The starting design is a 115-residue nanobody modelled against a DUF1844 domain-containing protein from an Acidobacteriota bacterium.

Target sequence: MADQPQITFTLFVLSLAASAEIHLGSLPPPGSDKPQPPNLKAASHLIEVLAMLKDKTSGNLDEDEERRVDSVLYDLRLRFVEASGGEKRVVEP

Starting nanobody: QVQLQESGGGLVQAGGSLRLSCAASGSVSDSSRTTWYRQAPGKQREWVATMSSFGVTGYASSVEGRFTLSRDNAKNTVYLQMNSLKPEDTAVYYCNLEDPEYSYWGQGTQVTVSS

Predicted starting complex, target first:
């Protein structure tokens, strides 16, 4: 019998990150071809959930898991700032 | 600063495949996001697919199931594998790389799908 895919810490982190990206307006929600306007409260909440998970798992993550959660938090925090305001400088070829 | 070079476009018959590459040179941020857009003549540029810095991908419904993003971090290159191509996929495909401060664009690569 084929085993059901196991839920891992990395899979859970990535699912939360995907939800945060949708709320930041970086990815379209399922069934849409178009990102939605940012919902900064929802995005902030998910980032806080991820930060709490990192704190609660301190000392219990393998090297890849630690790198992944750190990378996700860093990137989402930067994207949160991006979504909160400020126009990016566009660099044409 | 970052410069982008798209490649891999060309002429292909319907049902065929192409792989586009978006190669980034320069000081590429670990927080960068890569997006493919396309623009057919006389039409507005449309979103095709996005890969986040941590590998989450999203696709327009018109290409989902046929197009796949992947990344080679050693080469700072994002690939768009395009399978089961249709004439309506004909367009100039543009790569966009964004970090928190800058939005970089390539010059585009032509994809032409004949019936």
């Amino acid at each position: 019998m084929a085993d059901q895919p196991q839920i891992t810490f990395t899979l859970f982190v990535l699912s939360l990150a995907a939800s945060a990206e949708i709320h930041l307006g970086s990815l379209p929600p399922p069934g849409s071809d178009k990102p939605q306007p940012p919902n900064l409260k929802a995005a902030s909440h998910l980032i806080e959930v991820l930060a709490m998970l990192k704190d609660k798992t301190s000392g219990n993550l393998d090297e890849d898991e630690e790198r992944r959660v750190d990378s996700v938090l860093y990137d989402l925090r930067l994207r949160f700032v991006e979504a909160s305001g400020g126009e990016k400088r566009v660099v044409e070829p | 600063q970052v410069q982008l070079q798209e490649s891999g476009g060309g002429l292909v018959q319907a049902g065929g495949s192409l792989r586009l590459s978006c190669a980034a040179s320069g000081s590429v941020s670990d927080s960068s996001r890569t997006t493919w857009y396309r623009q057919a003549p006389g039409k507005q540029r449309e979103w095709v697919a996005t890969m986040s810095s941590f590998g989450v991908t999203g696709y327009a419904s018109s290409v989902e199931g046929r197009f796949t993003l992947s990344r080679d971090n050693a080469k700072n290159t994002v690939y768009l594998q395009m399978n089961s191509l249709k004439p309506e996929d004909t367009a100039v495909y543009y790569c966009n790389l964004e970090d928190p401060e800058y939005s970089y664009w390539g010059q585009g690569t032509q994809v032409t799908v004949s019936s």

Numbering runs sequentially along each chain, without an antibody scheme. The nanobody's CDR2 sits against target helices around Ala17, Glu21 and Asp75, while CDR1 meets the target's Ser26 and Arg79. CDR3 and the framework after it pair backbone to backbone with the target strand from Arg89 to Val91.

All structures and changes in binding here are computed, not measured. Each variant is built on, and compared with, the best design so far, called the template.

The first replacement is P100V, in CDR3, where proline rests against the target's Leu78. The binder is predicted to hold the target about as firmly, so the template stays. Valine touches the same leucine, and the proline ring appears dispensable.

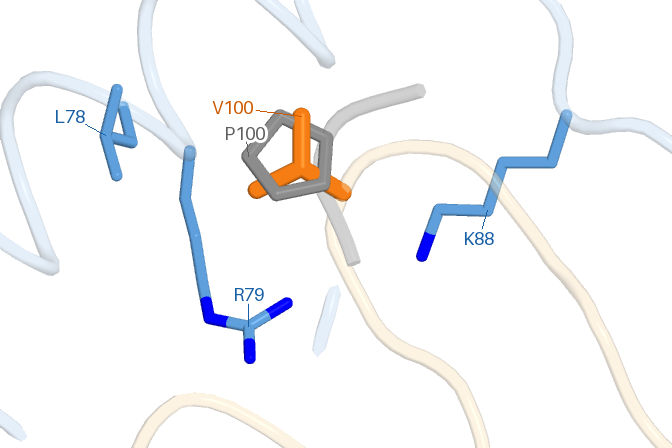
P100V near target Leu78, Arg79 and Lys88, with the old side chain gray, the new one orange and target residues blue. In every panel, a dashed line is a polar contact in that particular model; the text counts only contacts that most of the models share.

F54Y alters a CDR2 phenylalanine lying among the target's Ala17, Glu21, Val72, Asp75 and Leu76. Predicted engagement improves greatly, and this variant becomes the template. Tyrosine keeps most of those neighbours, trades Leu76 for Leu14 and hydrogen-bonds to Glu21. The site mixes nonpolar and acidic groups, which probably suits an aromatic ring tipped with a hydroxyl.

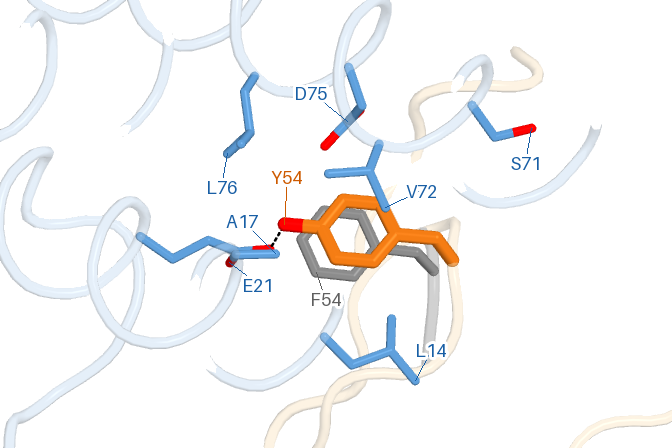
F54Y among target Leu14, Ala17, Glu21, Val72, Asp75 and Leu76.

S31G removes a CDR1 side chain from a residue whose backbone hydrogen-bonds to the target's Arg79. The computed verdict is weaker binding, and the template is kept. Glycine makes the same bond, so the contacts do not explain the loss, though a more flexible loop might.

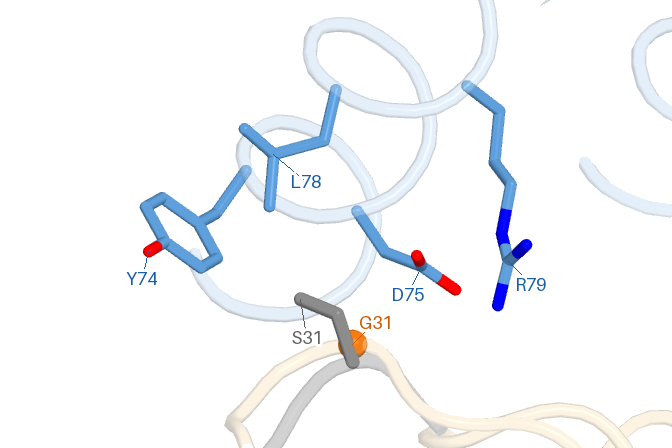
S31G beside target Tyr74, Asp75, Leu78 and Arg79.

R33V/Y54F changes both CDR1 and CDR2. The binder's Arg33 lies against the target's Arg79 and near Lys88, both positive like itself, while Tyr54 bonds to the target's Glu21. Predicted affinity is severely compromised, and the variant is dropped. No reliable bound arrangement emerges. Undoing the tyrosine gain probably contributes, but the valine's share cannot be separated.

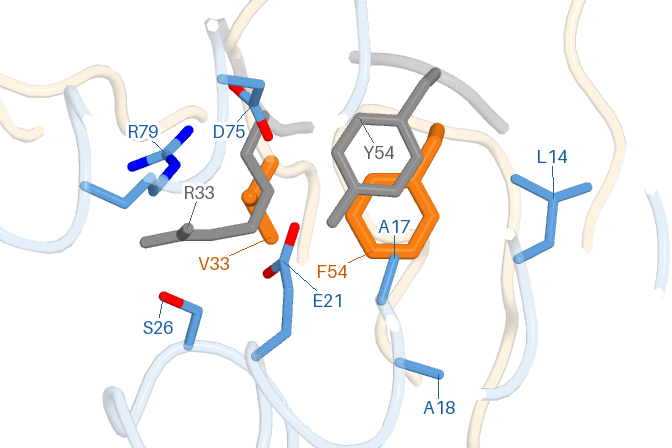
R33V/Y54F with target Ala17, Glu21, Ser26, Asp75 and Arg79.

E98I replaces a CDR3 glutamate that forms a salt bridge with the target's Lys88 and a backbone hydrogen bond to Arg79, but also sits near the acidic Glu82. This variant is predicted to bind more loosely and is set aside. Isoleucine still touches Lys88, and the binder's Pro100 gains a backbone bond to that lysine, but the salt bridge and the bond to Arg79 disappear. The negative charge seems worth more than its repulsion from Glu82 costs.

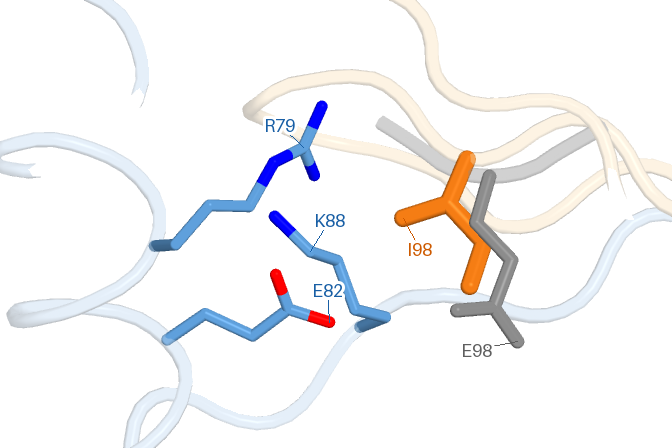
E98I among target Arg79, Glu82 and Lys88.

R33P changes only the arginine that lies against the target's Arg79 and near Lys88. The binder is predicted to hold on far less firmly, and the template stands. Again, the complex cannot be modelled with confidence. Removing like charges is evidently not enough: the long side chain may be needed, and proline may also distort the backbone.

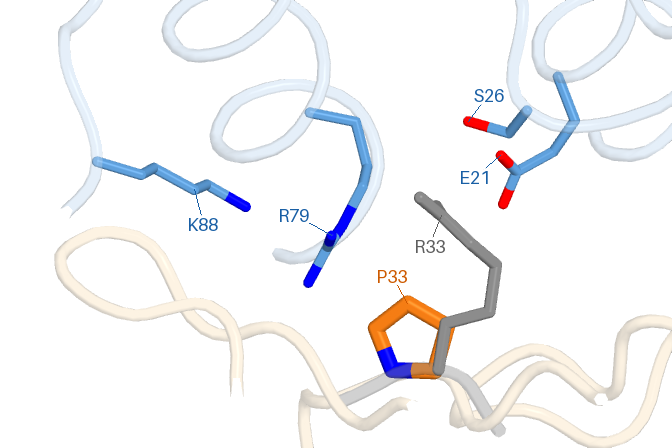
R33P near target Glu21, Ser26, Arg79 and Lys88.

S31G/Y102D revisits the serine whose backbone bonds to the target's Arg79, and replaces a CDR3 tyrosine resting on the target's Arg89. Modelled engagement is reduced, so neither replacement is kept. Gly31 retains its bond, Asp102 forms a salt bridge with Arg89, and the binder's Asp30 reaches the target's Tyr74. Since S31G is unfavorable alone, the new bridge apparently fails to make up for it.

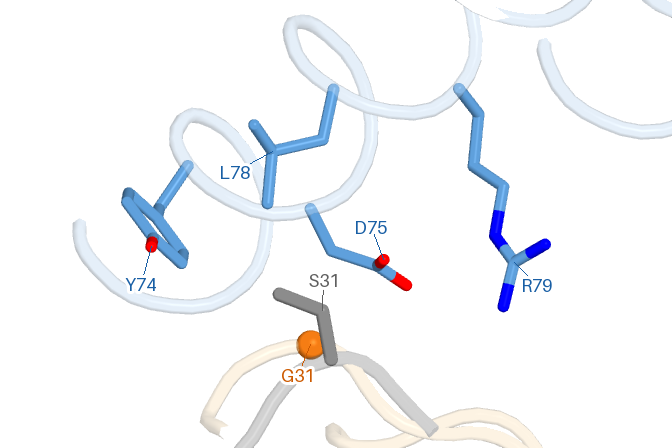
The S31G replacement of this pair, with target Tyr74, Asp75, Leu78 and Arg79.

P100R puts a long, positive side chain where proline touches the target's Leu78. The prediction is essentially no change in binding, and the template remains. Arg100 leaves Leu78 and bonds through its backbone to the target's Lys88. The binder's Asp99 and Glu98 lose their polar links to that lysine, and Glu98 swaps its backbone bond to the target's Arg79 for a salt bridge. These gains and losses seem to cancel.

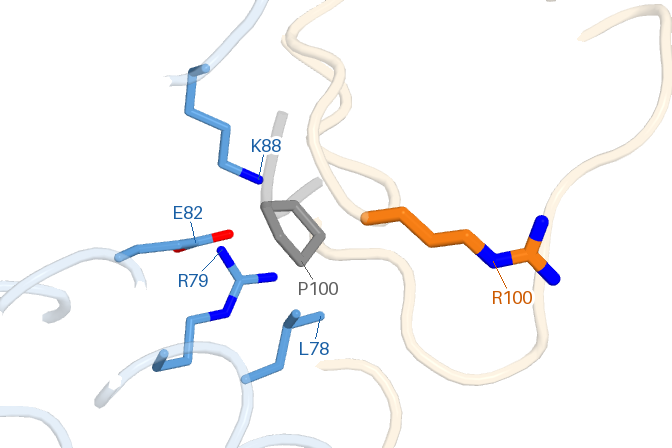
P100R with target Leu78, Arg79, Glu82 and Lys88.

Y54F/T57L takes the hydroxyl off the tyrosine bonded to the target's Glu21 and changes a CDR2 threonine with no consistent target contact. Computed affinity falls sharply, and the variant is discarded. Phe54 stays in the site without the hydrogen bond, and Leu57 finds no steady partner. Given the effect of F54Y alone, the missing hydroxyl is the likely cause, although the leucine may contribute.

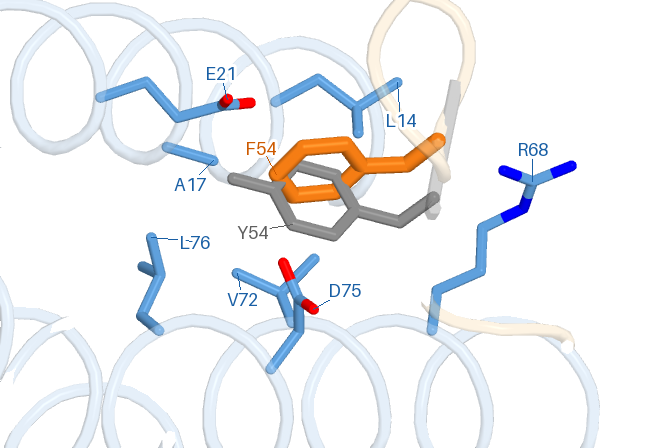
The Y54F replacement of this pair, among target Leu14, Ala17, Glu21, Val72 and Asp75.

R33K/T50Q exchanges the arginine lying against the target's Arg79 and a CDR2 threonine touching the target's Leu27. The prediction points to looser binding, leaving the template in place. Lys33 still meets Arg79, while Gln50 keeps Leu27 and adds a hydrogen bond to the backbone of the target's Ser26. Framework contacts around the target's Asp33 also shift. Nothing here clearly explains the decline or assigns it to either replacement.

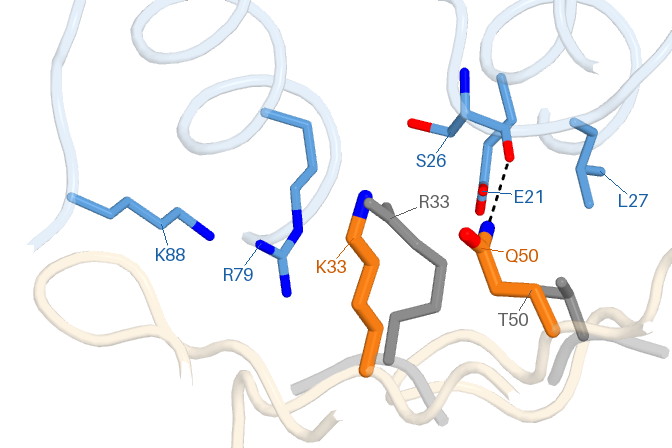
R33K/T50Q near target Ser26, Leu27, Arg79 and Lys88.

D99N neutralizes a CDR3 aspartate whose backbone bonds to the target's Lys88. The binder is expected to grip about as firmly as before, so the template is unchanged. Asparagine preserves the bond, with some reshuffling of nearby contacts. Because the interaction uses the main chain, the charge probably matters little.

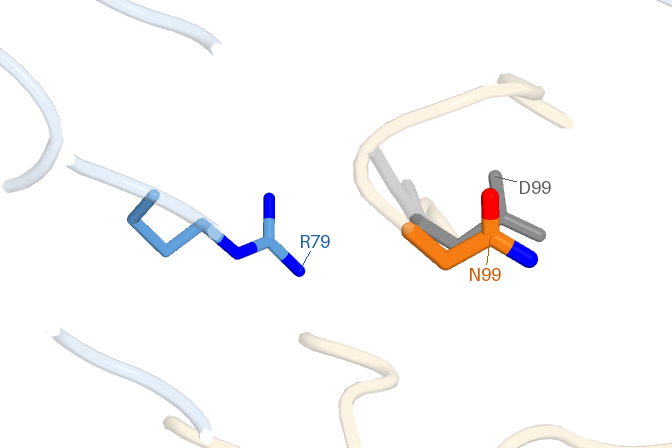
D99N near target Arg79.

D99W/Y102I replaces that same aspartate, with its backbone bond to the target's Lys88, and the tyrosine resting on the target's Arg89. Predicted engagement improves, and the pair enters the template. Trp99 keeps the backbone bond, while Ile102 lies against the target's Val91, a natural nonpolar partner. The binder's Glu98 gains a salt bridge to the target's Arg79, and its Pro100 and Ser103 settle against Arg79 and Lys88, respectively. The loop may be better seated, though neither replacement can be credited alone.

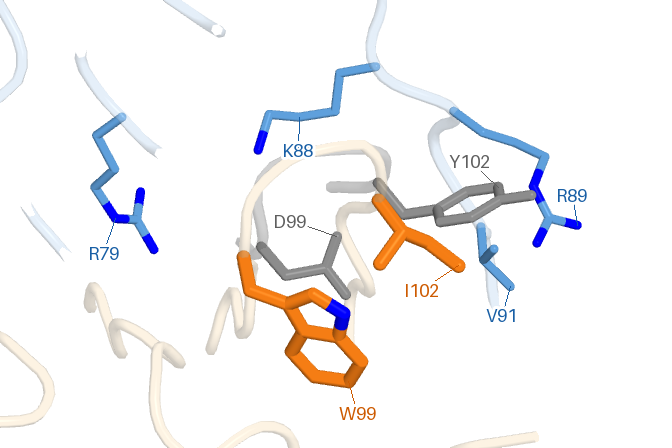
D99W/Y102I with target Arg79, Lys88, Arg89 and Val91.

R33K/S103L again alters Arg33, which in this template forms a salt bridge with the target's Glu21, bonds to Ser26 and touches Arg79. The binder's Ser103 pairs with the target backbone at Arg89 and Val91, beside Lys88 and Val90. The computed verdict is a large impairment, and the variant is not kept. Leu103 preserves the serine's contacts, but Lys33 lacks the salt bridge, and the binder's Tyr54 no longer nestles against Glu21. Lysine may be a poor substitute for arginine's reach, though the leucine's bulk could also be responsible.

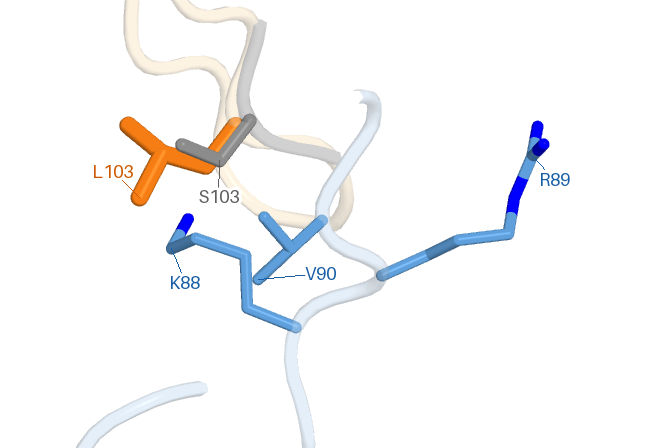
The S103L replacement of this pair, beside target Lys88, Arg89 and Val90.

E101Y replaces a CDR3 glutamate whose contact is a backbone pairing with the target's Arg89. Predicted affinity rises, making this the new template. Tyrosine keeps the pairing, lies against the target's Glu82 and Gly86, and adds a backbone hydrogen bond to Glu82. The binder's Pro100 now reaches Glu82 too, while its Glu98 no longer sits near that like charge. A neutral ring probably suits this acidic neighbourhood better than a carboxylate does.

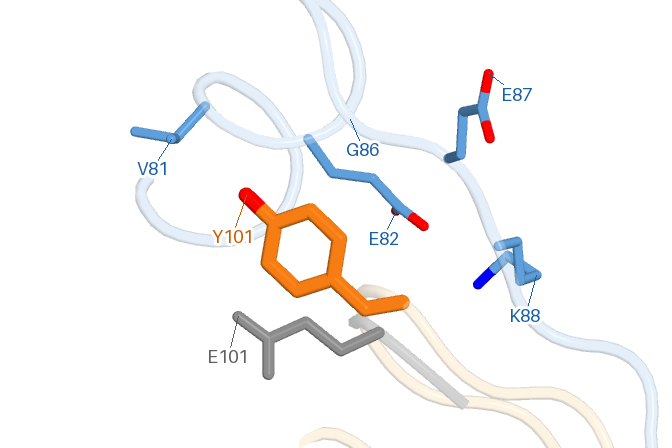
E101Y with target Val81, Glu82, Gly86, Glu87 and Lys88.

V56Y enlarges a CDR2 valine tucked against the target's Leu14, Ala18 and Glu21. The variant is predicted to bind much more loosely and is left behind. Tyrosine keeps Ala18 but trades the other neighbours for Leu27. The binder's Tyr54 shifts from the target's Ser71 toward Leu14, and its Glu98 loses the backbone bond to the target's Arg79. The ring is probably too large for this spot, disturbing contacts well beyond it.

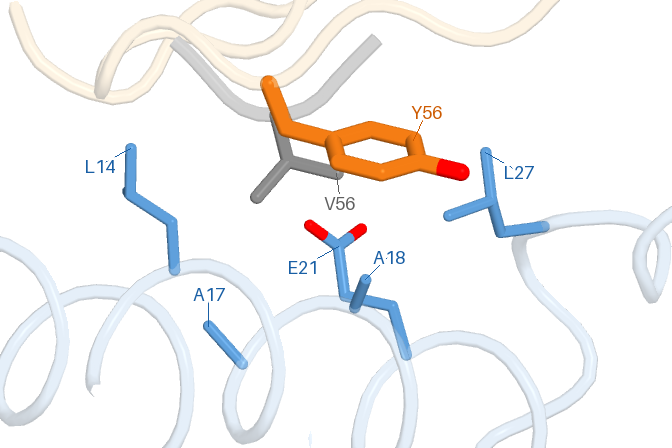
V56Y among target Leu14, Ala18, Glu21 and Leu27.

S31Y replaces the serine that now hydrogen-bonds to the target's Asp75 as well as, through its backbone, to Arg79. The modelled hold on the target weakens, and the template is retained. Tyrosine spreads over the target's Ser71, Tyr74 and Asp75 and keeps the backbone bond, but loses the bond to Asp75. The binder's Tyr54, Val56 and Ser103 also give up some packing. With glycine unfavorable too, a small polar side chain seems the best fit.

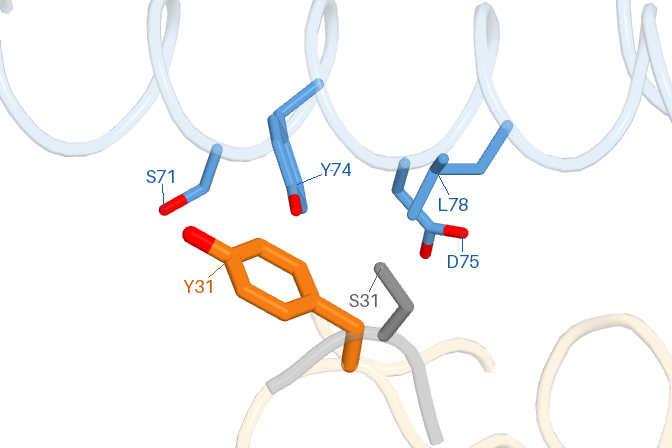
S31Y beside target Ser71, Tyr74, Asp75 and Leu78.

The best design overall carries F54Y/D99W/E101Y/Y102I. It is predicted to bind far better than the starting nanobody, with a confidently modelled interface.

Final nanobody: QVQLQESGGGLVQAGGSLRLSCAASGSVSDSSRTTWYRQAPGKQREWVATMSSYGVTGYASSVEGRFTLSRDNAKNTVYLQMNSLKPEDTAVYYCNLEWPYISYWGQGTQVTVSS

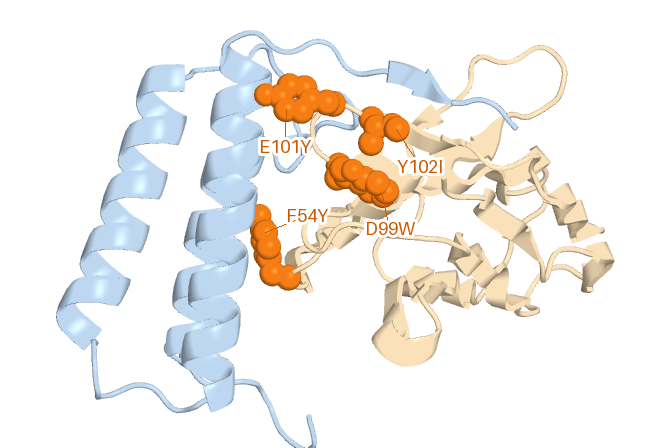
The final complex, with the target pale blue, the binder pale orange and side chains that differ from the start shown as orange spheres.

On the target's helices, the predictions favor tyrosine at binder position 54, where it combines nonpolar packing with a hydrogen bond to the target's Glu21. They also favor a compact valine at 56 and a serine at 31 that can bond to the target's Asp75. Arginine at 33 reaches the target's Glu21 and Ser26, and despite the positive charge nearby, every variant that replaces it fares worse.

In CDR3, the predictions favor glutamate at 98, between the target's Arg79 and Lys88, and tyrosine at 101, against the target's Glu82 and Gly86. Tryptophan at 99 and isoleucine at 102 are supported as a pair, while position 100 tolerates valine or arginine without gain. Backbone pairing from binder residues 101, 103 and 105 to the target's Arg89 and Val91 runs through both the starting and final designs and looks worth preserving.

The changes to avoid, on these predictions, are removing the hydroxyl at 54, placing a large ring at 31 or 56, putting glycine at 31 or proline at 33, and exchanging the acid at 98 for a nonpolar side chain.